Researcher: How does a nanobody grip a surface where acidic and basic side chains lie among small hydrophobic patches? That is the problem at this largely helical site on an MmcQ/YjbR family DNA-binding protein from Actinomycetospora.

The target sequence is MATIEDVLSLGSSLERSYPVHVRRCLKFRVGQIVYVAFSLDETVMGFAFPKEERAALVAAQPDRFRLPRASELRFHWVEADLATLDPVEAREFVVDAWRMVVPKKLTRAYDLAHPHGPG

The starting nanobody is QVQLQESGGGLVQAGGSLRLSCTTSGLTFRINVASWFRQAPGEEREFVGAINKDDGSTDYADSVKGRFTISRDNAKNTFYLQMNSLKTEDTAVYYCAAGRSEVVRIEEYYSYWGQGTQVTVSS

Here is the predicted structure of the unmutated complex.
């Protein structure tokens, strides 16, 4: 099962990415864009995720993923219970989310350097 | 996760044609390049060809250029290998593979693999 500690170093080290707390909740940002956010108790990870794919993900695995609240449905966003993910899986979602908020040349460079993903 | 399933393999006469399919499911937004590799008995697995999902550009091994064509049907989440003018040396297990990187010829850059489908070309 994953915890916030399994993704913290990644969120701090991905190019242009930095951690920040907003009202005591940890977020990973690129510039002004939040691409990962954690609940106050650190059990839920929200992350950027294609709107076109998220309904199918939630339908297939409703014990692991959920849609965001109604006010957030217009954004490319989904939520996961961290305890239901393994650490490698959680890191892969963080990198996927980061890819959505940086220029393509950075994602190409990352993918070339990491043929096996974030580990 | 991304899952790949090949189909369409079988026995065919030299000079004949066969179409292989690779159906993708799961987190398919992770796929930027899809490819076919093949492995004959006692040999290393070799690159056959690849297609870039975004722009449709293709790359082929010299041994199959002009005979094999890769195409895609994004609505069906399926990639195809059309094999024409088959030769006995095309006999192999054919694997579908998918990855994120634009490096197309190197197995290491493909994170997702199918189980393989046998193609046998008889003389």
């Amino acid at each position: 099962m994953a915890t916030i500690e399994d993704v913290l170093s990644l969120g701090s080290s991905l190019e242009r990415s930095y951690p920040v707390h907003v009202r005591r909740c940890l977020k990973f940002r690129v510039g002004q864009i939040v691409y990962v956010a954690f609940s106050l108790d650190e059990t839920v990870m929200g992350f950027a995720f294609p709107k076109e794919e998220r309904a199918a993900l939630v339908a297939a695995q409703p014990d692991r993923f959920r849609l965001p609240r109604a006010s957030e449905l217009r954004f490319h966003w989904v939520e996961a219970d961290l305890a239901t993910l393994d650490p490698v899986e959680a890191r892969e979602f963080v990198v996927d989310a980061w890819r959505m908020v940086v220029p393509k040349k950075l994602t190409r460079a990352y993918d070339l350097a990491h043929p096996h993903g974030p580990g | 996760q991304v899952q790949l399933q090949e189909s369409g393999g079988g026995l065919v006469q030299a000079g004949g044609s066969l179409r292989l399919s690779c159906t993708t499911s799961g987190l398919t937004f992770r796929i930027n390049v899809a490819s076919w590799f093949r492995q004959a008995p006692g040999e290393e697995r070799e690159f056959v060809g690849a297609i870039n999902k975004d722009d449709g550009s293709t790359d082929y091994a010299d041994s199959v250029k002009g005979r094999f064509t890769i195409s895609r049907d994004n609505a069906k989440n399926t990639f195809y290998l059309q094999m024409n003018s088959l030769k006995t040396e095309d006999t192999a297990v054919y694997y579908c593979a998918a990855g994120r990187s634009e490096v197309v010829r190197i197995e290491e850059y493909y994170s997702y693999w199918g189980q393989g489908t046998q193609v046998t070309v008889s003389s």

Modeller: All structures and binding effects here come from computation, not measurement. Numbering runs sequentially along each chain, without an antibody scheme.

In the binder's CDR1, L27 rests against target F49 and F93, F29 lies among target F49, P50, E53 and D96, and R30 forms salt bridges with target E92 and D96. In CDR3, R100 pairs with target D96 and E102 with target R108, while E108 and Y109 meet the target's L112 to H116 stretch.

Researcher: What does the first step, T28L/E108K, do?

Modeller: It scores above the start and becomes the best design so far. In CDR1, T28 only grazed target E53; now the backbones of L28 and F29 hydrogen-bond to it. In CDR3, K108 keeps the contact with target P115 but gives up those to H116. Better seating of CDR1 may explain the gain, though neither substitution is isolated.

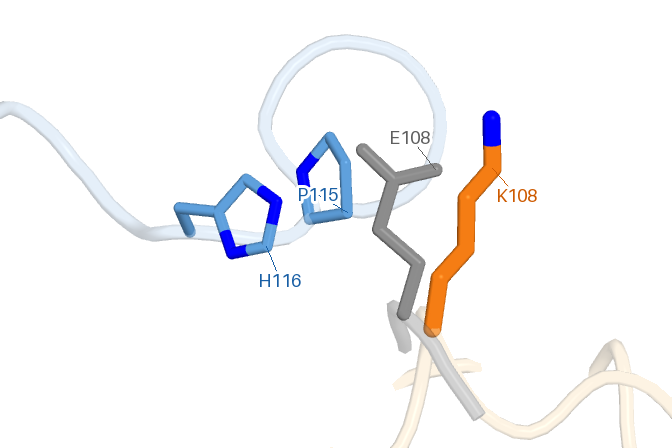
E108K is shown near target P115 and H116, with the old side chain gray, the new one orange and target residues blue. These views use one predicted model apiece and draw its polar contacts as dashes; the text goes by what most predictions agree on, which may be fewer bonds.

Researcher: Building on that, what about L27Y/Y109L?

Modeller: The pair is predicted to be very harmful, and no reliable binding position emerges. Binder L27 lay against target F49 and F93, while Y109 touched target L112 and P115 and hydrogen-bonded to the L112 backbone. Tyrosine may be too bulky at 27, and leucine cannot offer that side-chain bond at 109.

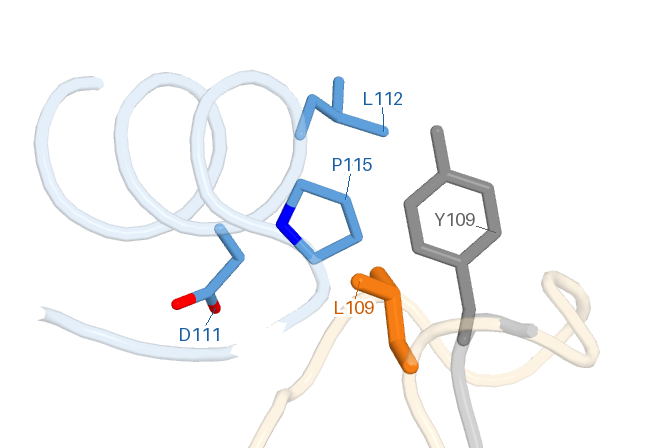
Y109L is shown with target D111, L112 and P115.

Researcher: And L28D/F29L, both in CDR1?

Modeller: That is a much poorer predicted binder, with an uncertain placement. Leucine removes the ring that binder F29 set against target F49 and P50. Aspartate brings negative charge near target E53, where L28's backbone bonded. Either could unseat the loop.

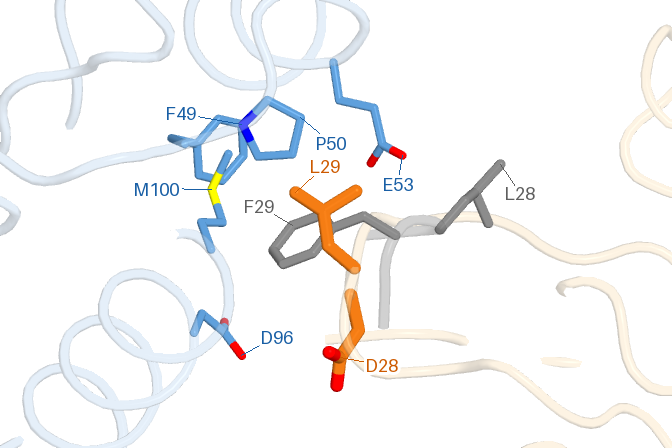
F29L and L28D are shown with target F49, P50, E53 and D96, the variant laid onto the earlier pose.

Researcher: How does L28I/E102Y fare?

Modeller: It scores far below the best design so far and cannot be placed with confidence. Tyrosine forfeits the salt bridge from binder E102 to target R108. Isoleucine branches close to the backbone and might also disturb the bond to target E53.

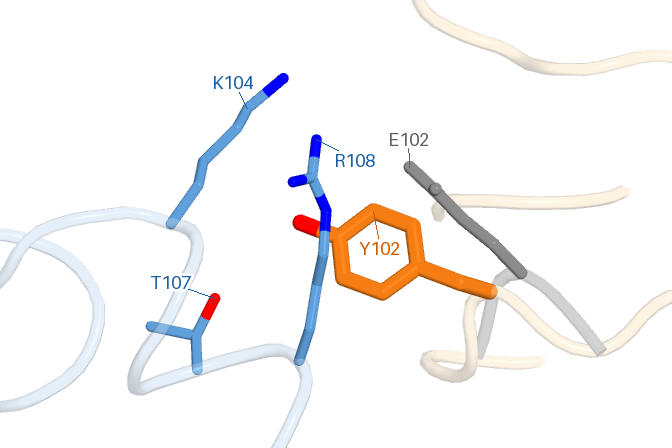
E102Y is shown with target K104, T107 and R108, the variant laid onto the earlier pose.

Researcher: What happens with L28F/K108G?

Modeller: It is predicted to be harmless, though no improvement, so it is not kept. Binder F28 preserves the backbone bond to target E53 and adds contact with that residue. G108 only skims target P115 and H116. The lysine's contact with P115 seems dispensable, unless the phenylalanine compensates.

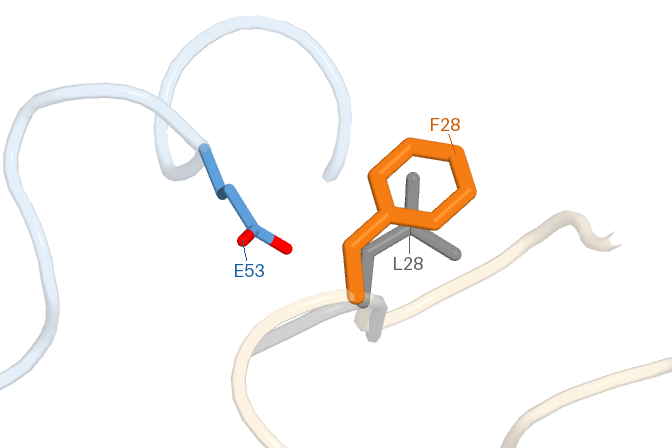
L28F is shown beside target E53.

Researcher: Where does D54Q/Y109G land?

Modeller: It scores well below the best design so far. Binder D54, in CDR2, had only a faint contact with target K104, and glutamine holds none. Glycine at 109 loses the tyrosine's hold on target L112 and P115, plausibly the larger cost. A new bond from binder S111 to the target's P115 backbone does not rescue it.

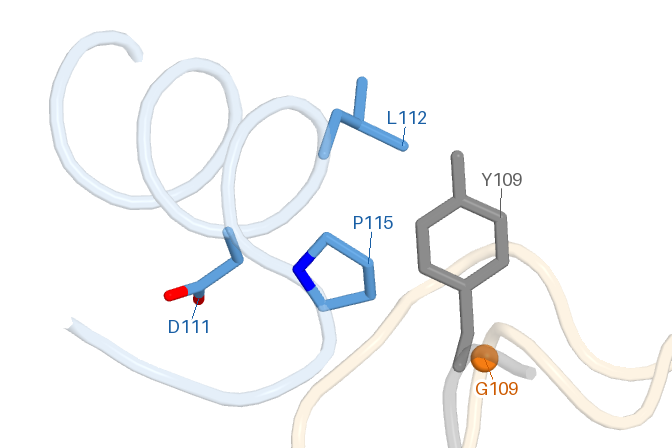
Y109G is shown with target D111, L112 and P115.

Researcher: What about R100Y/Y109M, within CDR3?

Modeller: The result is a far poorer predicted binder, with no dependable pose. Binder R100 paired with target D96 and lay along R99 and D111. Tyrosine removes the like charge beside R99, but also the salt bridge. Methionine lacks the ring and hydroxyl that Y109 presented near target L112.

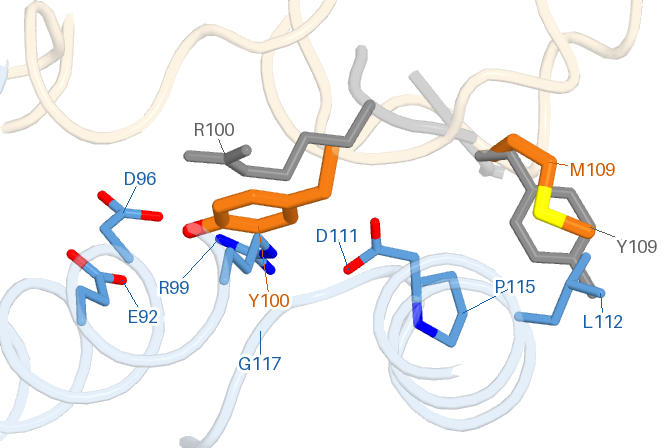
R100Y and Y109M are shown with target residues including D96, R99, D111, L112 and P115.

Researcher: And R100Y/E102W?

Modeller: This is predicted to be strongly harmful, and the docking is unresolved. Binder Y109 is intact, but the charged partners of target D96 and R108 are both gone. Aromatic bulk appears a poor replacement for charge pairing here.

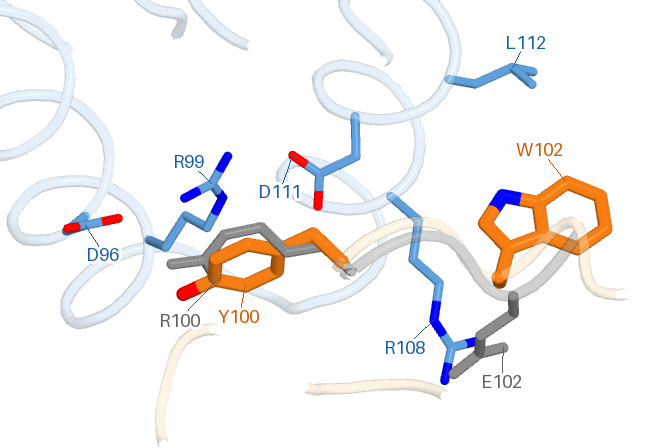
R100Y and E102W are shown with target D96, R99, R108, D111 and L112.

Researcher: What comes of F29W/V103N?

Modeller: It scores far below the best design so far. Binder W29 touches the same target residues as phenylalanine, but the backbone bonds from 28 and 29 to target E53 vanish, as does L27's contact with target F49. Binder R30 gains contact with target D96, and CDR3 position 103 stays marginal to target L112. The larger ring probably displaces CDR1.

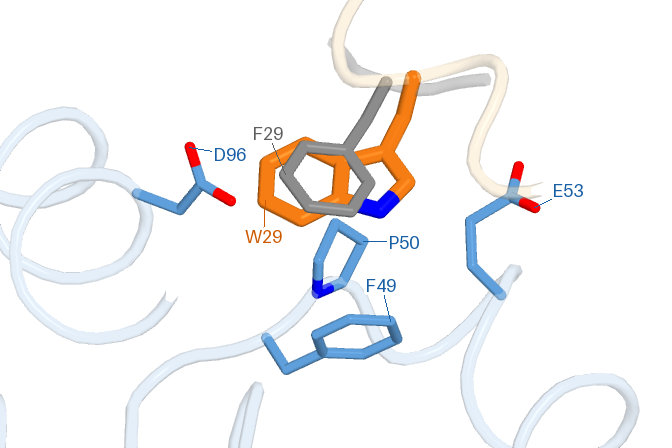
F29W is shown among target F49, P50, E53 and D96.

Researcher: How about F29W/R100I?

Modeller: That is also a much poorer predicted binder, this time without a trustworthy pose. Tryptophan may again crowd the space by target F49 and P50, and isoleucine at binder position 100 cannot form a salt bridge with target D96. Their effects cannot be separated.

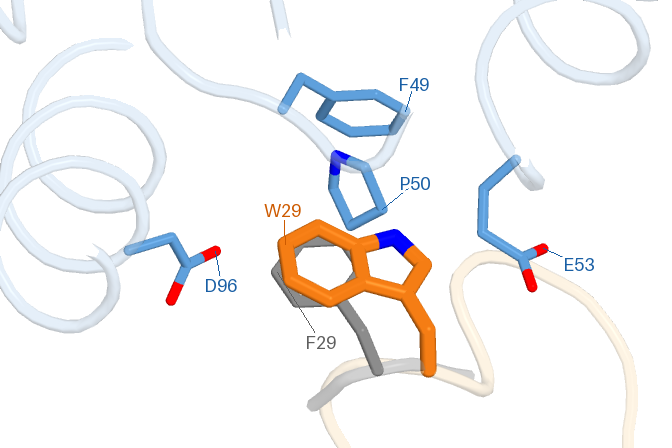
F29W is shown with target F49, P50, E53 and D96.

Researcher: What does F29Y/Y109K give?

Modeller: The prediction is that it is very harmful. Binder Y29 keeps the phenylalanine's contacts and adds a hydrogen bond to target D96, whereas K109 no longer holds target L112 or P115. That points toward position 109, though a cost from burying the new hydroxyl remains possible.

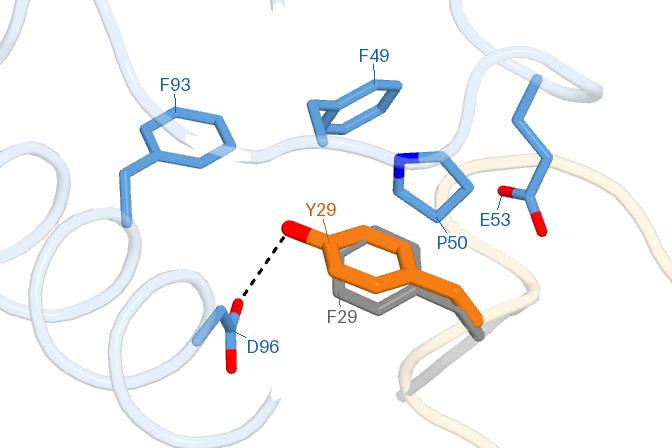
F29Y is shown with target F49, P50, E53, F93 and D96.

Researcher: And K108R/S111K?

Modeller: It is a better predicted binder and becomes the best design so far. Binder S111 only brushed target P115. The longer, positive K111 reaches target E92 for a salt bridge, lies against H116 and bonds to its backbone. Binder R108 trades contact with P115 for a bond from its own backbone to H116.

Meanwhile, binder R100 switches its salt bridge from target D96 to D111, and Y109 loses its bond to the target's L112 backbone. The added links to E92 and H116 plausibly outweigh that loss, but the credit belongs to the pair.

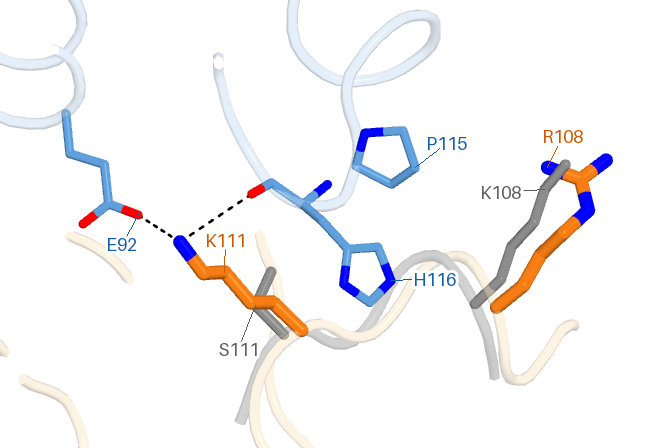
S111K and K108R are shown with target E92, P115 and H116.

Researcher: From that design, what does R100N/V103T do?

Modeller: It scores far below its parent. Binder N100 hydrogen-bonds to target D111 but loses the salt bridge and the contact with R99, while T103 remains peripheral to target L112. The CDR1 backbone bonds to target E53 and binder K111's bond to H116 disappear too, suggesting that the arginine helps position the whole interface.

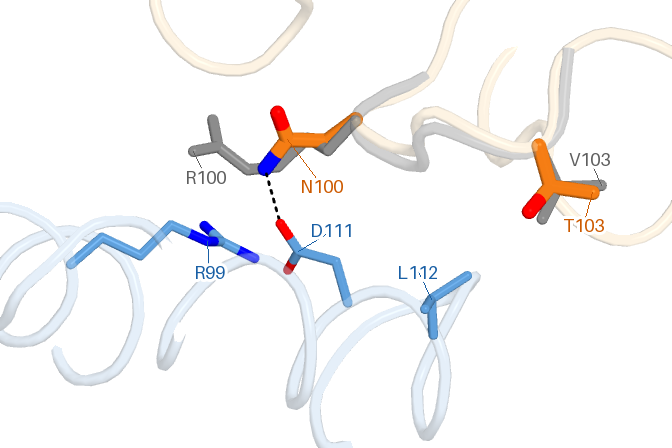
R100N and V103T are shown with target R99, D111 and L112.

Researcher: What about E102D/I106D?

Modeller: It scores about level with the best design so far, which stays in place. Binder D102 is shorter but still pairs with target R108, and CDR3 position 106 has no lasting target contact either way. Binder R100 swings from target D111 back to D96, and Y109 regains its bond to L112. Charge seems to matter more than length at 102.

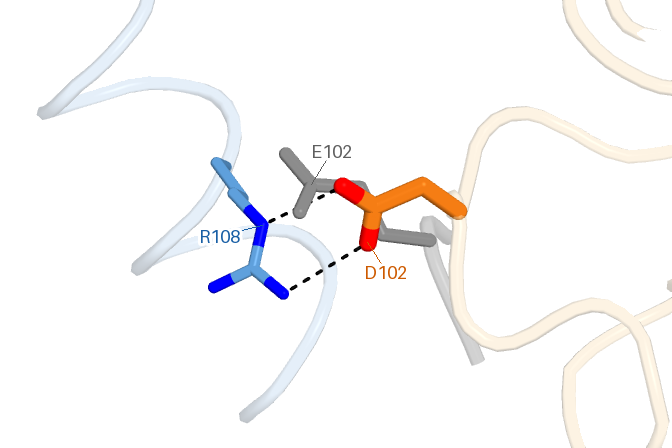
E102D is shown beside target R108.

Researcher: How does S101G/Y110T turn out?

Modeller: It is predicted to be very harmful. Binder S101 only grazed target D111 and L112, and glycine loses even that; position 110 remains at the fringe of target H116. Yet binder Y109 loses contact with L112, and K111 its bond to H116. The replaced residues may support the shape of CDR3.

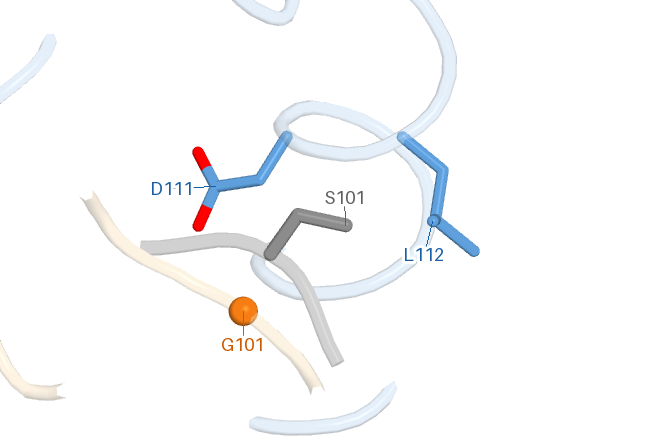
S101G is shown with target D111 and L112.

Researcher: And S101Y/Y110R?

Modeller: That variant is a far poorer predicted binder. Binder Y101 skims target K104 instead of D111 and L112, and R110 drops the faint contact with target H116. Binder R100 moves to target D96, but it did so harmlessly with E102D/I106D. The contacts do not explain a loss this large.

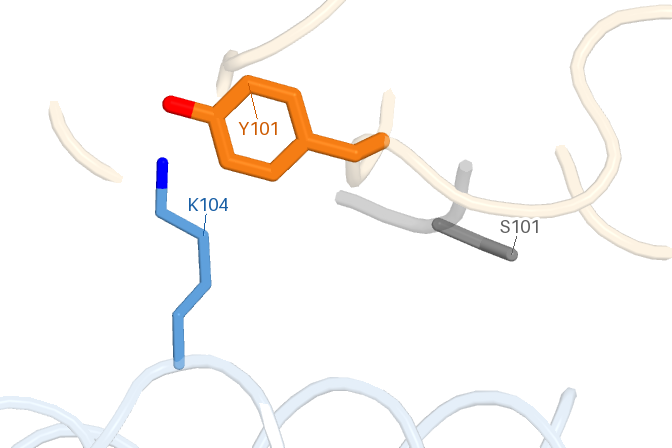
S101Y is shown near target K104, the old binder laid onto the new pose.

Researcher: What does L28N/Y110E do?

Modeller: It scores far below the best design so far, and its placement is unreliable. Binder L28 bonded to target E53 through its backbone, and Y110 hardly met target H116. Both become more polar, which might unsettle their loops, but the cause is unclear.

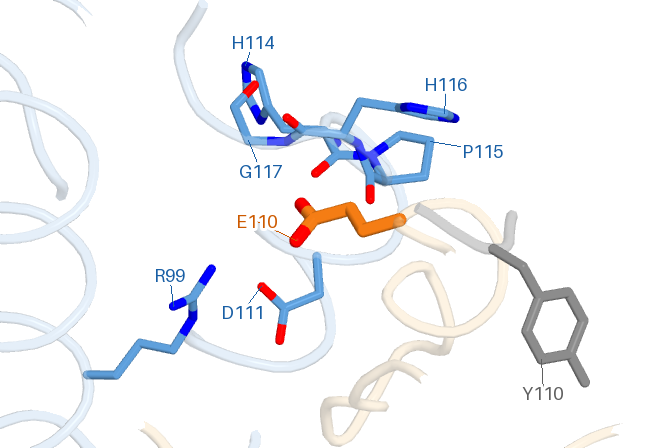
Y110E is shown with target residues including R99, D111, P115 and H116, the variant laid onto the earlier pose.

Researcher: Which design is best overall?

Modeller: The one from the K108R/S111K step, carrying T28L/E108R/S111K relative to the start. It is a better predicted binder than the start, with a confidently modelled interface that also pairs binder D54 with target K104 and bonds framework Q1 to target E89.

Its sequence is QVQLQESGGGLVQAGGSLRLSCTTSGLLFRINVASWFRQAPGEEREFVGAINKDDGSTDYADSVKGRFTISRDNAKNTFYLQMNSLKTEDTAVYYCAAGRSEVVRIERYYKYWGQGTQVTVSS

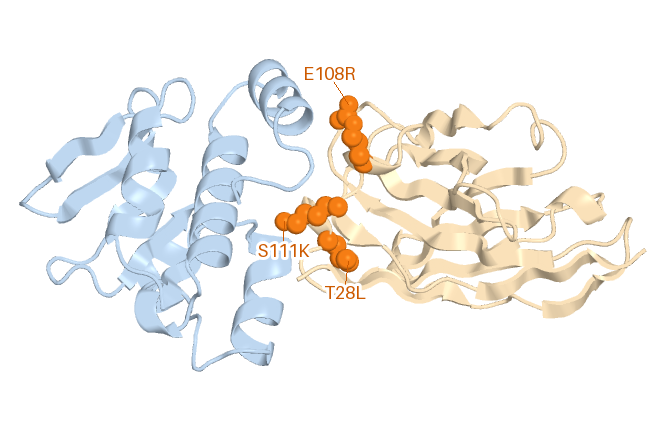
The final complex is shown with the target pale blue, the binder pale orange and side chains that differ from the start as orange spheres.

Researcher: So what does this target want from a binder?

Modeller: The predictions favor hydrophobic anchors flanked by matched charges, although paired substitutions leave individual roles inferred. In CDR1, they favor L27 and F29 against the target's F49, P50 and F93 patch, with R30 facing target E92 and D96. Leucine or phenylalanine at 28 is compatible with the backbone bond to target E53.

In CDR3, they favor arginine at 100 for target D96 or D111, an acid at 102 for target R108, and tyrosine at 109 against target L112 and P115. Binder R108 and K111 together engage target H116, with the lysine also reaching E92.

They argue against resizing the ring at binder position 29, removing the charge at 100 or 102, and replacing Y109. Binder S101 and Y110 also look best left alone, since every variant altering them scores far lower despite their slight contact with the target.